# Mutating an antibody Fv against a cupin barrel protein

The target is the Cupin 2 conserved barrel domain protein from Synergistales.

Target sequence: MIRKFHDMTPVRRENLQGGDGGSWNRYAIAPHDDLDGSHFRMIGTIRLDPGASVGEHEHLTNEELYVIMEGEGLYTEDGVEHKVSPGDMLVLQRGHSHSIRNVGKGHLTFLAVIVD

Starting Fv, with VH and VL each numbered sequentially: VH: EVQLLESGGGLVQPGGSLRLSCAASGFTFSSNKMSWVRQAPGKGLEWVSSISSNGILIYYADSVKGRFTISRDNSKNTLYLQMNSLRAEDTAVYYCARDYFGSGSLGRSIDVWGQGTTVTVSS VL: QAVLTQPASLSASPGASASLTCTLRSGINVDPYVIYWYQQKPGSPPQYLLRYSSEYTKQQGSGVPSRFSGSKDASANAGILLISGLQSEDEADYYCMILQRNGMVFGGGTKLTVL

Backbone model:
């Protein structure tokens, strides 16, 4: 499957996982897409507005990868904060919790992948 | 109103067993991680164990590992703590707590506590 | 050495401010840690007050007055709970907590007396 950039319509999201502010998301595999036989549950990019965040949440049955593409973030995993920047790969396994906040002046853009 | 009600505490001899229960109401129990926290007489708080909302991910403090078993029955909105091989140092008030991952800026917290049930281990 | 150290007691006058410290042991830097704070009155279970890591990562508990606030003192390697405009009802035990490994670690608690 190939998802070309121009075929991924930006979707506005507010308060992801109850976080602050909003984002523009582009999905190759959207949440709740039915991909028979696939272990991918979501693949997309999240572009957080300045000061926006994905709220802290726990992964019970799946794992999540973030790959930072643009901007500066503050990533919290299991009560510990980390500054993150482009190229950083953030892997959250089952039983862990995380959040991410855009602390830069521009947008914070990252690839997000959920696998179960 | 969110409520947690512990029961099953009592007086027991060293080496004995007790099973604590915590009845939950006023929230979707099956969507929440739960914890046990204890407080010995005149002492501070000590985390004992946590269990994920689906019951699969379970964690214990080193002081109780191998002796205590946390479990839950989501159909009965009830959290359990099976305590075996009890020792004098297990004497405490045992609190049931919601280990909440709130939506958004609320984040993780132990936000609701029960009234506690008292366990006394004495010969 | 305890992971979190709190003074056993602190006294302050009504209307004043109290600054409660939660010091991490040598070898653990407070800077990246989210510090959680709980209040416990005699005969009652603990209640969640707030958490603080930075101005970006902080949250007040539901119904907790704004006169309760969190901060950090990096030079002291400590989390701080500030209570301003002290009231008699603020007389309680106060616990800090951090997440560590797969569990929670509490400080020993501070008994605050409002004289």
């Amino acid at each position: 499957m190939i998802r070309k950039f121009h075929d991924m319509t930006p979707v506005r999201r507010e308060n992801l996982q109850g976080g602050d502010g909003g984002s523009w998301n582009r999905y190759a595999i959207a949440p709740h897409d039915d991909l028979d036989g696939s272990h991918f549950r979501m693949i997309g990019t999240i572009r957080l507005d300045p000061g926006a965040s994905v709220g802290e949440h726990e992964h019970l049955t799946n794992e999540e990868l973030y790959v930072i593409m643009e901007g500066e973030g503050l990533y919290t995993e299991d009560g510990v904060e980390h500054k993150v920047s482009p190229g950083d790969m953030l892997v959250l396994q089952r039983g862990h919790s995380h959040s991410i906040r855009n602390v830069g002046k521009g947008h914070l853009t990252f690839l997000a992948v959920i696998v179960d | 109103e969110v409520q947690l009600l512990e029961s099953g505490g009592g007086l027991v001899q060293p080496g004995g067993s007790l099973r604590l229960s915590c009845a939950a109401s006023g929230f979707t129990f099956s969507s929440n991680k739960m914890s046990w926290v204890r407080q010995a007489p005149g002492k501070g708080l000590e985390w004992v164990s946590s269990i994920s909302s689906n019951g699969i991910l379970i964690y214990y403090a080193d002081s109780v590992k191998g002796r205590f078993t946390i479990s839950r029955d989501n159909s009965k909105n009830t959290l359990y703590l099976q305590m075996n091989s009890l020792r004098a140092e297990d004497t405490a008030v045992y609190y049931c707590a919601r280990d909440y991952f709130g939506s958004g800026s609320l984040g993780r917290s132990i936000d609701v506590w029960g009234q506690g049930t008292t366990v006394t281990v004495s010969s | 050495q305890a992971v979190l150290t709190q003074p056993a007691s602190l006294s302050a006058s009504p209307g004043a401010s109290a600054s409660l410290t939660c010091t991490l042991r040598s070898g653990i830097n407070v800077d990246p840690y989210v510090i959680y704070w709980y209040q416990q009155k005699p005969g009652s279970p603990p209640q969640y007050l707030l958490r603080y890591s930075s101005e970006y990562t902080k949250q007040q508990g539901s119904g907790v007055p704004s006169r309760f606030s969190g901060s950090k003192d990096a030079s002291a390697n400590a989390g701080i709970l500030l209570i301003s405009g002290l009231q008699s009802e603020d007389e309680a035990d106060y616990y800090c907590m951090i997440l560590q490994r797969n569990g929670m670690v509490f400080g020993g608690g501070t008994k605050l007396t409002v004289l």

All structures and changes in binding described here are computed predictions, not measurements.

## 1. VH K33N/S53F with VL S53K

What happens when VH K33N/S53F and VL S53K are made together?

Prediction: The mutant scores far below the starting design, which remains the current lead. In that design, VH K33 forms a salt bridge with target E58, VH S53 grazes target L60, and VL S53 hydrogen-bonds to target E81. The mutant cannot be placed reliably on the target. Losing the lysine's charge opposite E58 is a plausible cause, but the three mutations cannot be separated.

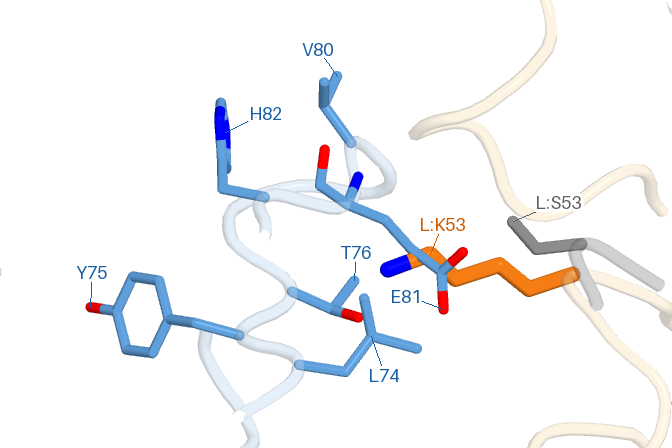
VL S53K, laid onto the starting design's pose, with the old side chain gray, the new one orange, and target residues including T76, V80 and E81 blue. The close-ups each come from a single predicted structure, whose polar contacts are dashed; the text goes by what most predictions agree on, which may be fewer bonds.

## 2. VL L99F

How does a larger, aromatic side chain fare in CDR-L3, with VL L99F?

Prediction: This mutation is predicted to stabilize the complex, and the mutant becomes the current lead. Leucine rests against target loop residues D78 and G79, whereas phenylalanine only brushes D78, so local contacts do not explain the gain. Elsewhere, VH K33, L57 and S103 gain packing against target E58, L60 and G18, respectively, suggesting that the Fv settles a little differently.

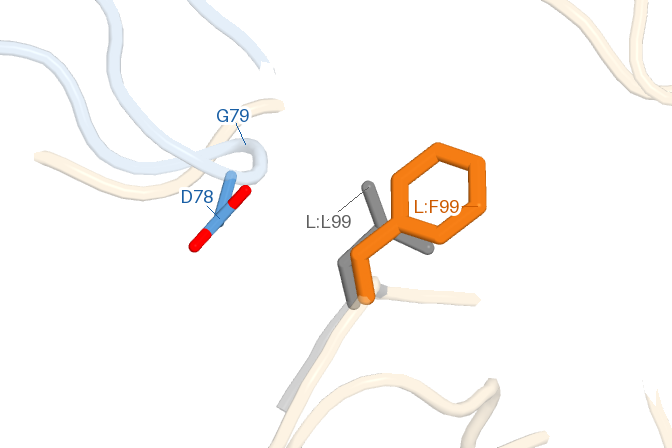
VL L99F beside target D78 and G79.

## 3. VH S105F with VL Y33S

What if VH S105F adds a ring to CDR-H3 while VL Y33S takes one from CDR-L1?

Prediction: The predicted effect is strongly negative, and the current lead stays. Before the change, VH S105 makes a backbone hydrogen bond with target D20, and VL Y33 lies against target V80. Afterward, no dependable binding arrangement emerges. Crowding near the D20 loop or uncovering the hydrophobic valine could be responsible.

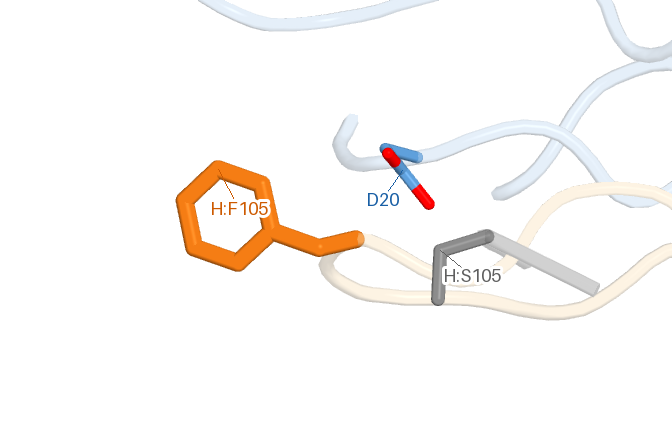
VH S105F beside target D20.

## 4. VH L57H/L106R

What follows when VH L57H/L106R replaces two leucines with polar residues?

Prediction: The mutant scores above the current lead and replaces it. In CDR-H2, VH L57 contacts target L60. Histidine keeps that contact, hydrogen-bonds to the L60 backbone and also reaches target R94 and G95. VH position 106 has no lasting target contact with either side chain.

Meanwhile, VL R101 gains a salt bridge with target E77 and hydrogen bonds with target Q93 and H96, while VH K33 and S103 lose their recent packing. The histidine's broader contact may help, though the pair does not isolate it.

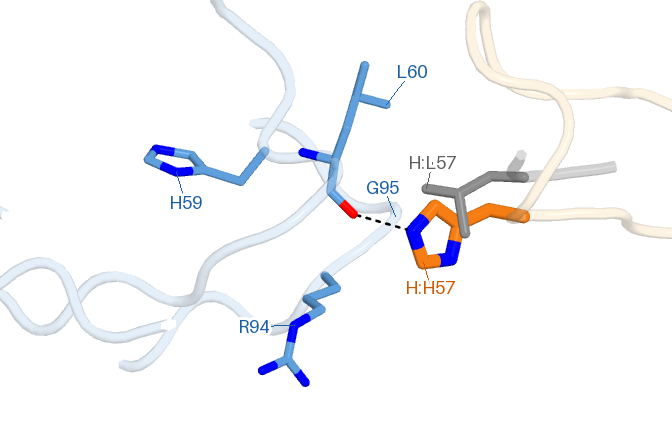
VH L57H among target H59, L60, R94 and G95.

## 5. VL F99R

What does VL F99R do by placing a positive charge near target D78?

Prediction: It is predicted to destabilize the complex greatly, so phenylalanine stays. Arginine sits more closely against target D78 and G79 than phenylalanine does, yet forms no salt bridge there. The VH K33 salt bridge to target E58 disappears, as does the backbone hydrogen bond between VL R101 and target H96. Closer local contact seems to come at the expense of the wider interface.

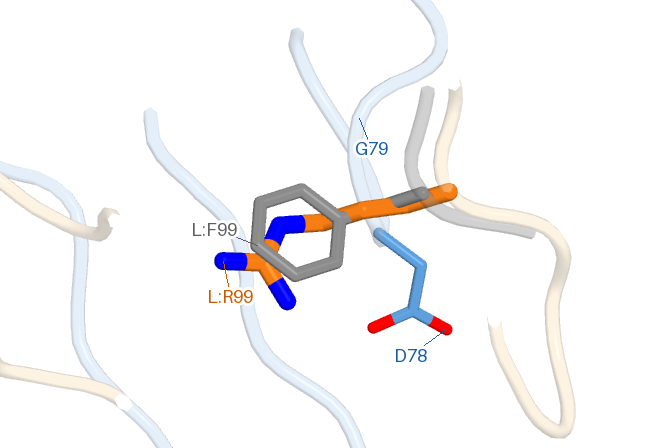
VL F99R next to target D78 and G79.

## 6. VH H57F/S103G with VL G103D

How does the complex respond to VH H57F/S103G combined with VL G103D?

Prediction: The predicted effect is positive, and all three mutations enter the current lead. VH F57 gives up the histidine's hydrogen bond but still covers target L60, R94 and G95, a patch that may chiefly suit a flat ring. VH G103, like the serine before it, only skims the target loop around G18. VL position 103 makes no persistent contact before or after.

VH S52 gains packing with target L60, and VL S54 and N102 gain hydrogen bonds to target E81 and the G95 backbone, respectively. VL R101 loses earlier contacts with target Q93 and H96. No single mutation can take the credit.

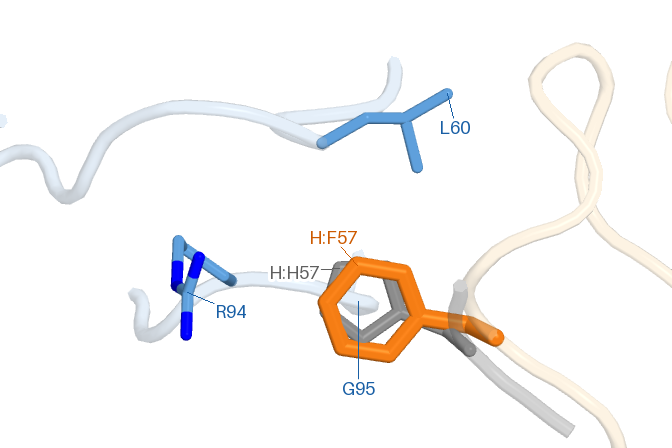
VH H57F with target L60, R94 and G95.

## 7. VH F101L with VL S53D/F99I

Where does VH F101L, together with VL S53D/F99I, leave the design?

Prediction: It scores far below the current lead and is set aside. In the lead, VH F101 lies across target E56, H57, E58 and S97, VL S53 hydrogen-bonds to target E81, and VL F99 meets target G79. The mutant's placement is too uncertain to read contacts from. Leucine may underfill the ring's site, and aspartate may repel E81.

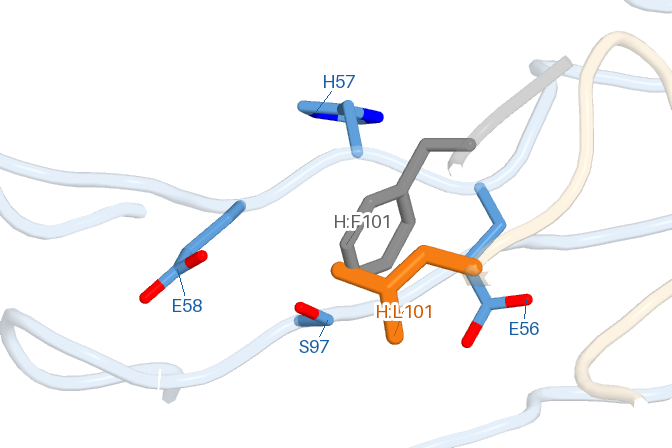
VH F101L with target E56, H57, E58 and S97.

## 8. VH R108S with VL R101I

What is the effect of exchanging an arginine in each CDR3, through VH R108S and VL R101I?

Prediction: The pair is predicted to destabilize the complex substantially and is not kept. VH R108 leans on target E56 and hydrogen-bonds to target S97, while serine holds neither. VL R101 hydrogen-bonds to target H96, while isoleucine merely grazes target D78.

VH K33 also loses its salt bridge, and VH F101 its packing with target H57 and E58. A new salt bridge from VL R51 to target E56 apparently cannot compensate. One or both arginines may help seat the surrounding contacts.

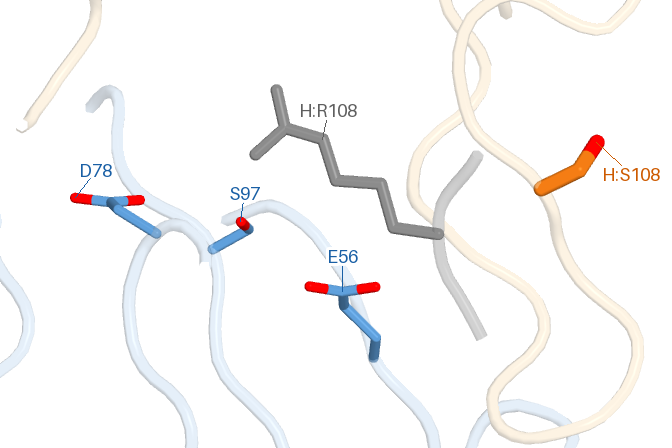
VH R108S with target E56, D78 and S97.

## 9. VH F57E

How does an acidic residue fare in CDR-H2, with VH F57E?

Prediction: This mutant scores below the current lead, which keeps its phenylalanine. Glutamate retains contact with target G95, loses L60 and R94, and forms no salt bridge with that arginine. In CDR-H3, VH S105 and R106 gain contacts, but VH G104 loses its backbone hydrogen bond with target G18. The patch around target L60 appears to favor a broad packing surface over a negative charge.

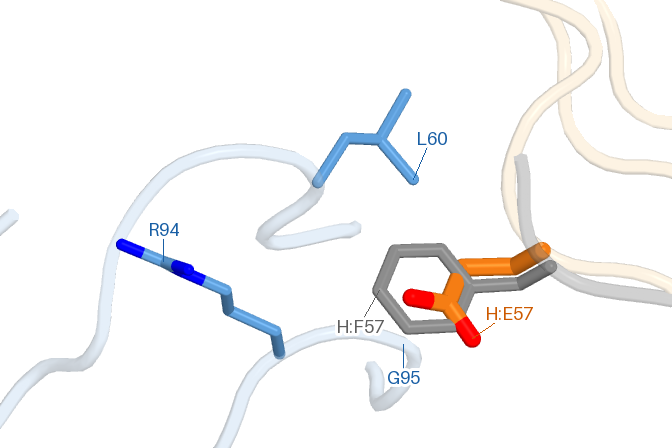
VH F57E near target L60, R94 and G95.

## 10. VH K33R with VL V34L

Do the conservative mutations VH K33R and VL V34L shift the balance?

Prediction: The predicted effect is neutral, and the current lead stands. Arginine preserves the salt bridge to target E58. Leucine preserves valine's packing and backbone hydrogen bond with target G79 and adds contact with target T76. Polar contacts elsewhere are both gained and lost. Both positions seem to tolerate a larger residue of similar chemistry, at least in combination.

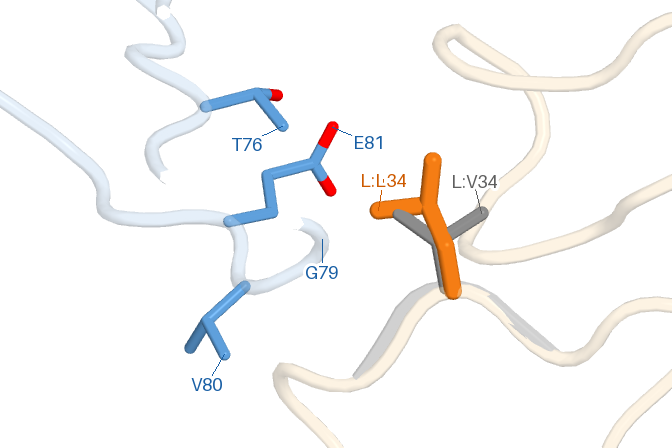
VL V34L with target T76, G79, V80 and E81.

## 11. VL N102H

What changes when VL N102H puts a histidine in CDR-L3?

Prediction: The mutant scores about level with the current lead and is not carried forward. Asparagine's hydrogen bond to the target G95 backbone gives way to packing against target H96. Hydrogen bonds from VH Y59 to target G95 and from VH R108 to target S97 also go. The new packing may offset these losses.

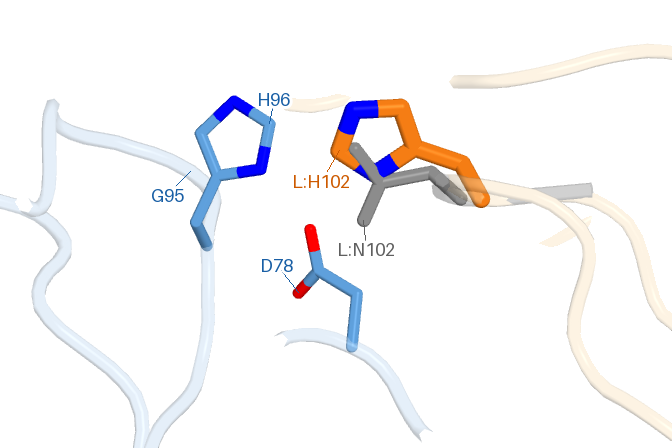
VL N102H near target D78, G95 and H96.

## 12. VH S53G

What comes of removing a CDR-H2 side chain with VH S53G?

Prediction: The complex is predicted to be about as stable as before, so the current lead is unchanged. Serine and glycine both make only glancing contact with target L60, which suggests that this side chain contributes little. VL N102 loses its hydrogen bond to target G95 at no evident cost.

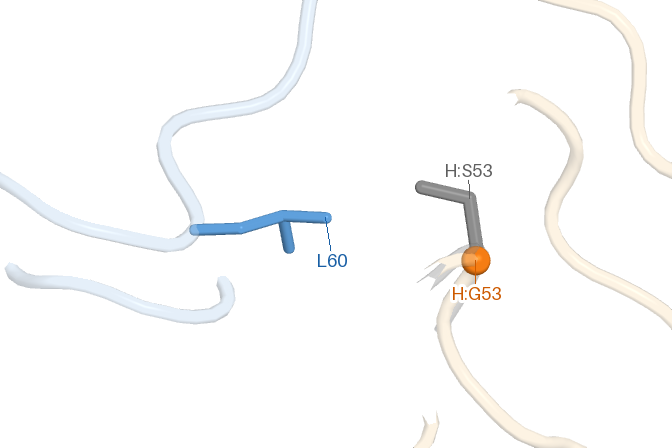
VH S53G beside target L60.

## 13. VH S52Y/F101Y

How do two new tyrosines, VH S52Y/F101Y, affect the complex?

Prediction: Their predicted effect is large and negative, and neither is kept. In the current lead, VH S52 nestles against target L60, and VH F101 covers target E56, H57, E58 and S97. The mutant yields no trustworthy model of the complex. Tyrosine may be too bulky at VH 52, or its hydroxyl may be poorly accommodated at VH 101.

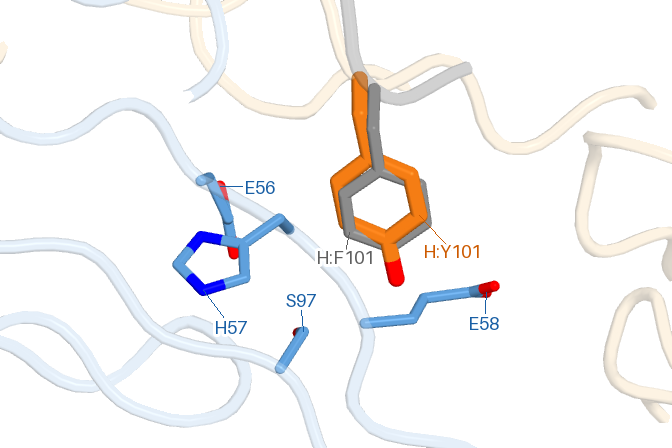
VH F101Y with target E56, H57, E58 and S97.

## 14. VH F101L/R108N

What results from two smaller side chains in CDR-H3, VH F101L/R108N?

Prediction: The mutant scores far below the current lead and is dropped. Of the target residues that phenylalanine covers, leucine keeps only E58. Asparagine still touches target E56 but lacks arginine's hydrogen bond to target S97. The VH K33 salt bridge and the VL N102 hydrogen bond also vanish, suggesting that CDR-H3 supports contacts beyond its own.

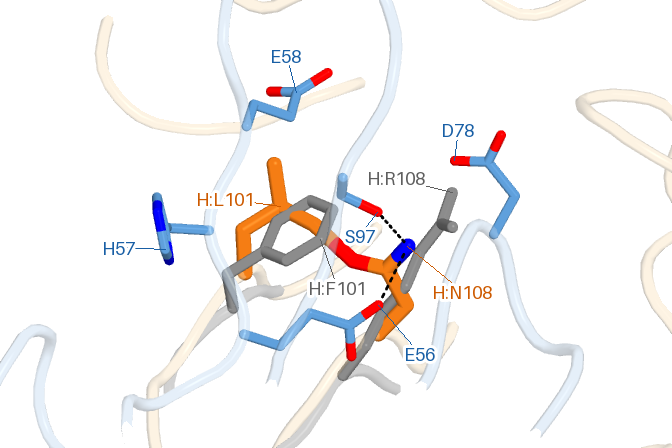
VH F101L/R108N with target E56, H57, E58, D78 and S97.

## What the target wants from a binder

The best design overall is mutant 6, which scores far above the start and carries VH L57F/S103G/L106R and VL L99F/G103D.

Final sequence: VH: EVQLLESGGGLVQPGGSLRLSCAASGFTFSSNKMSWVRQAPGKGLEWVSSISSNGIFIYYADSVKGRFTISRDNSKNTLYLQMNSLRAEDTAVYYCARDYFGGGSRGRSIDVWGQGTTVTVSS VL: QAVLTQPASLSASPGASASLTCTLRSGINVDPYVIYWYQQKPGSPPQYLLRYSSEYTKQQGSGVPSRFSGSKDASANAGILLISGLQSEDEADYYCMIFQRNDMVFGGGTKLTVL

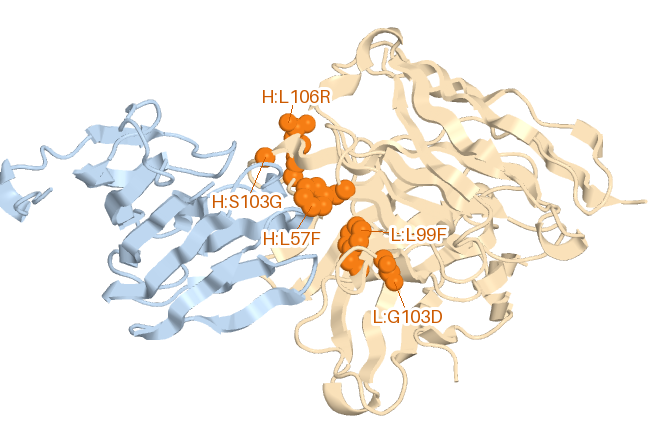
The whole final complex, with the target pale blue, the binder pale orange, and side chains that differ from the start as orange spheres.

Against target E56, H57, E58 and S97, the predictions favor a positive charge at VH 33, either lysine or arginine, with phenylalanine at VH 101 and arginine at VH 108. The evidence for these comes from combined mutations, but every mutant that loses the E58 salt bridge scores far lower. Against target L60, R94 and G95, they favor a ring at VH 57, with small residues retained at VH 52 and 53.

In VL, the favored design has phenylalanine at 99 beside target G79, P32 and Y33 over target V80, and backbone hydrogen bonds from positions 32 and 34 to target E81 and G79. Small hydroxyl side chains at VL 53, 54 and 57 hydrogen-bond to target E81. VL Y56 covers target L74, R101 and V103, and VL R101 hydrogen-bonds to target H96.

The predictions leave room for glycine at VH 53, leucine at VL 34 and histidine at VL 102. They disfavor glutamate at VH 57 and arginine at VL 99, despite an opposite charge nearby on the target. They also disfavor combinations that replace VH F101, shorten VH R108, put a charge at VL 53 or swap interface serines for bulky rings.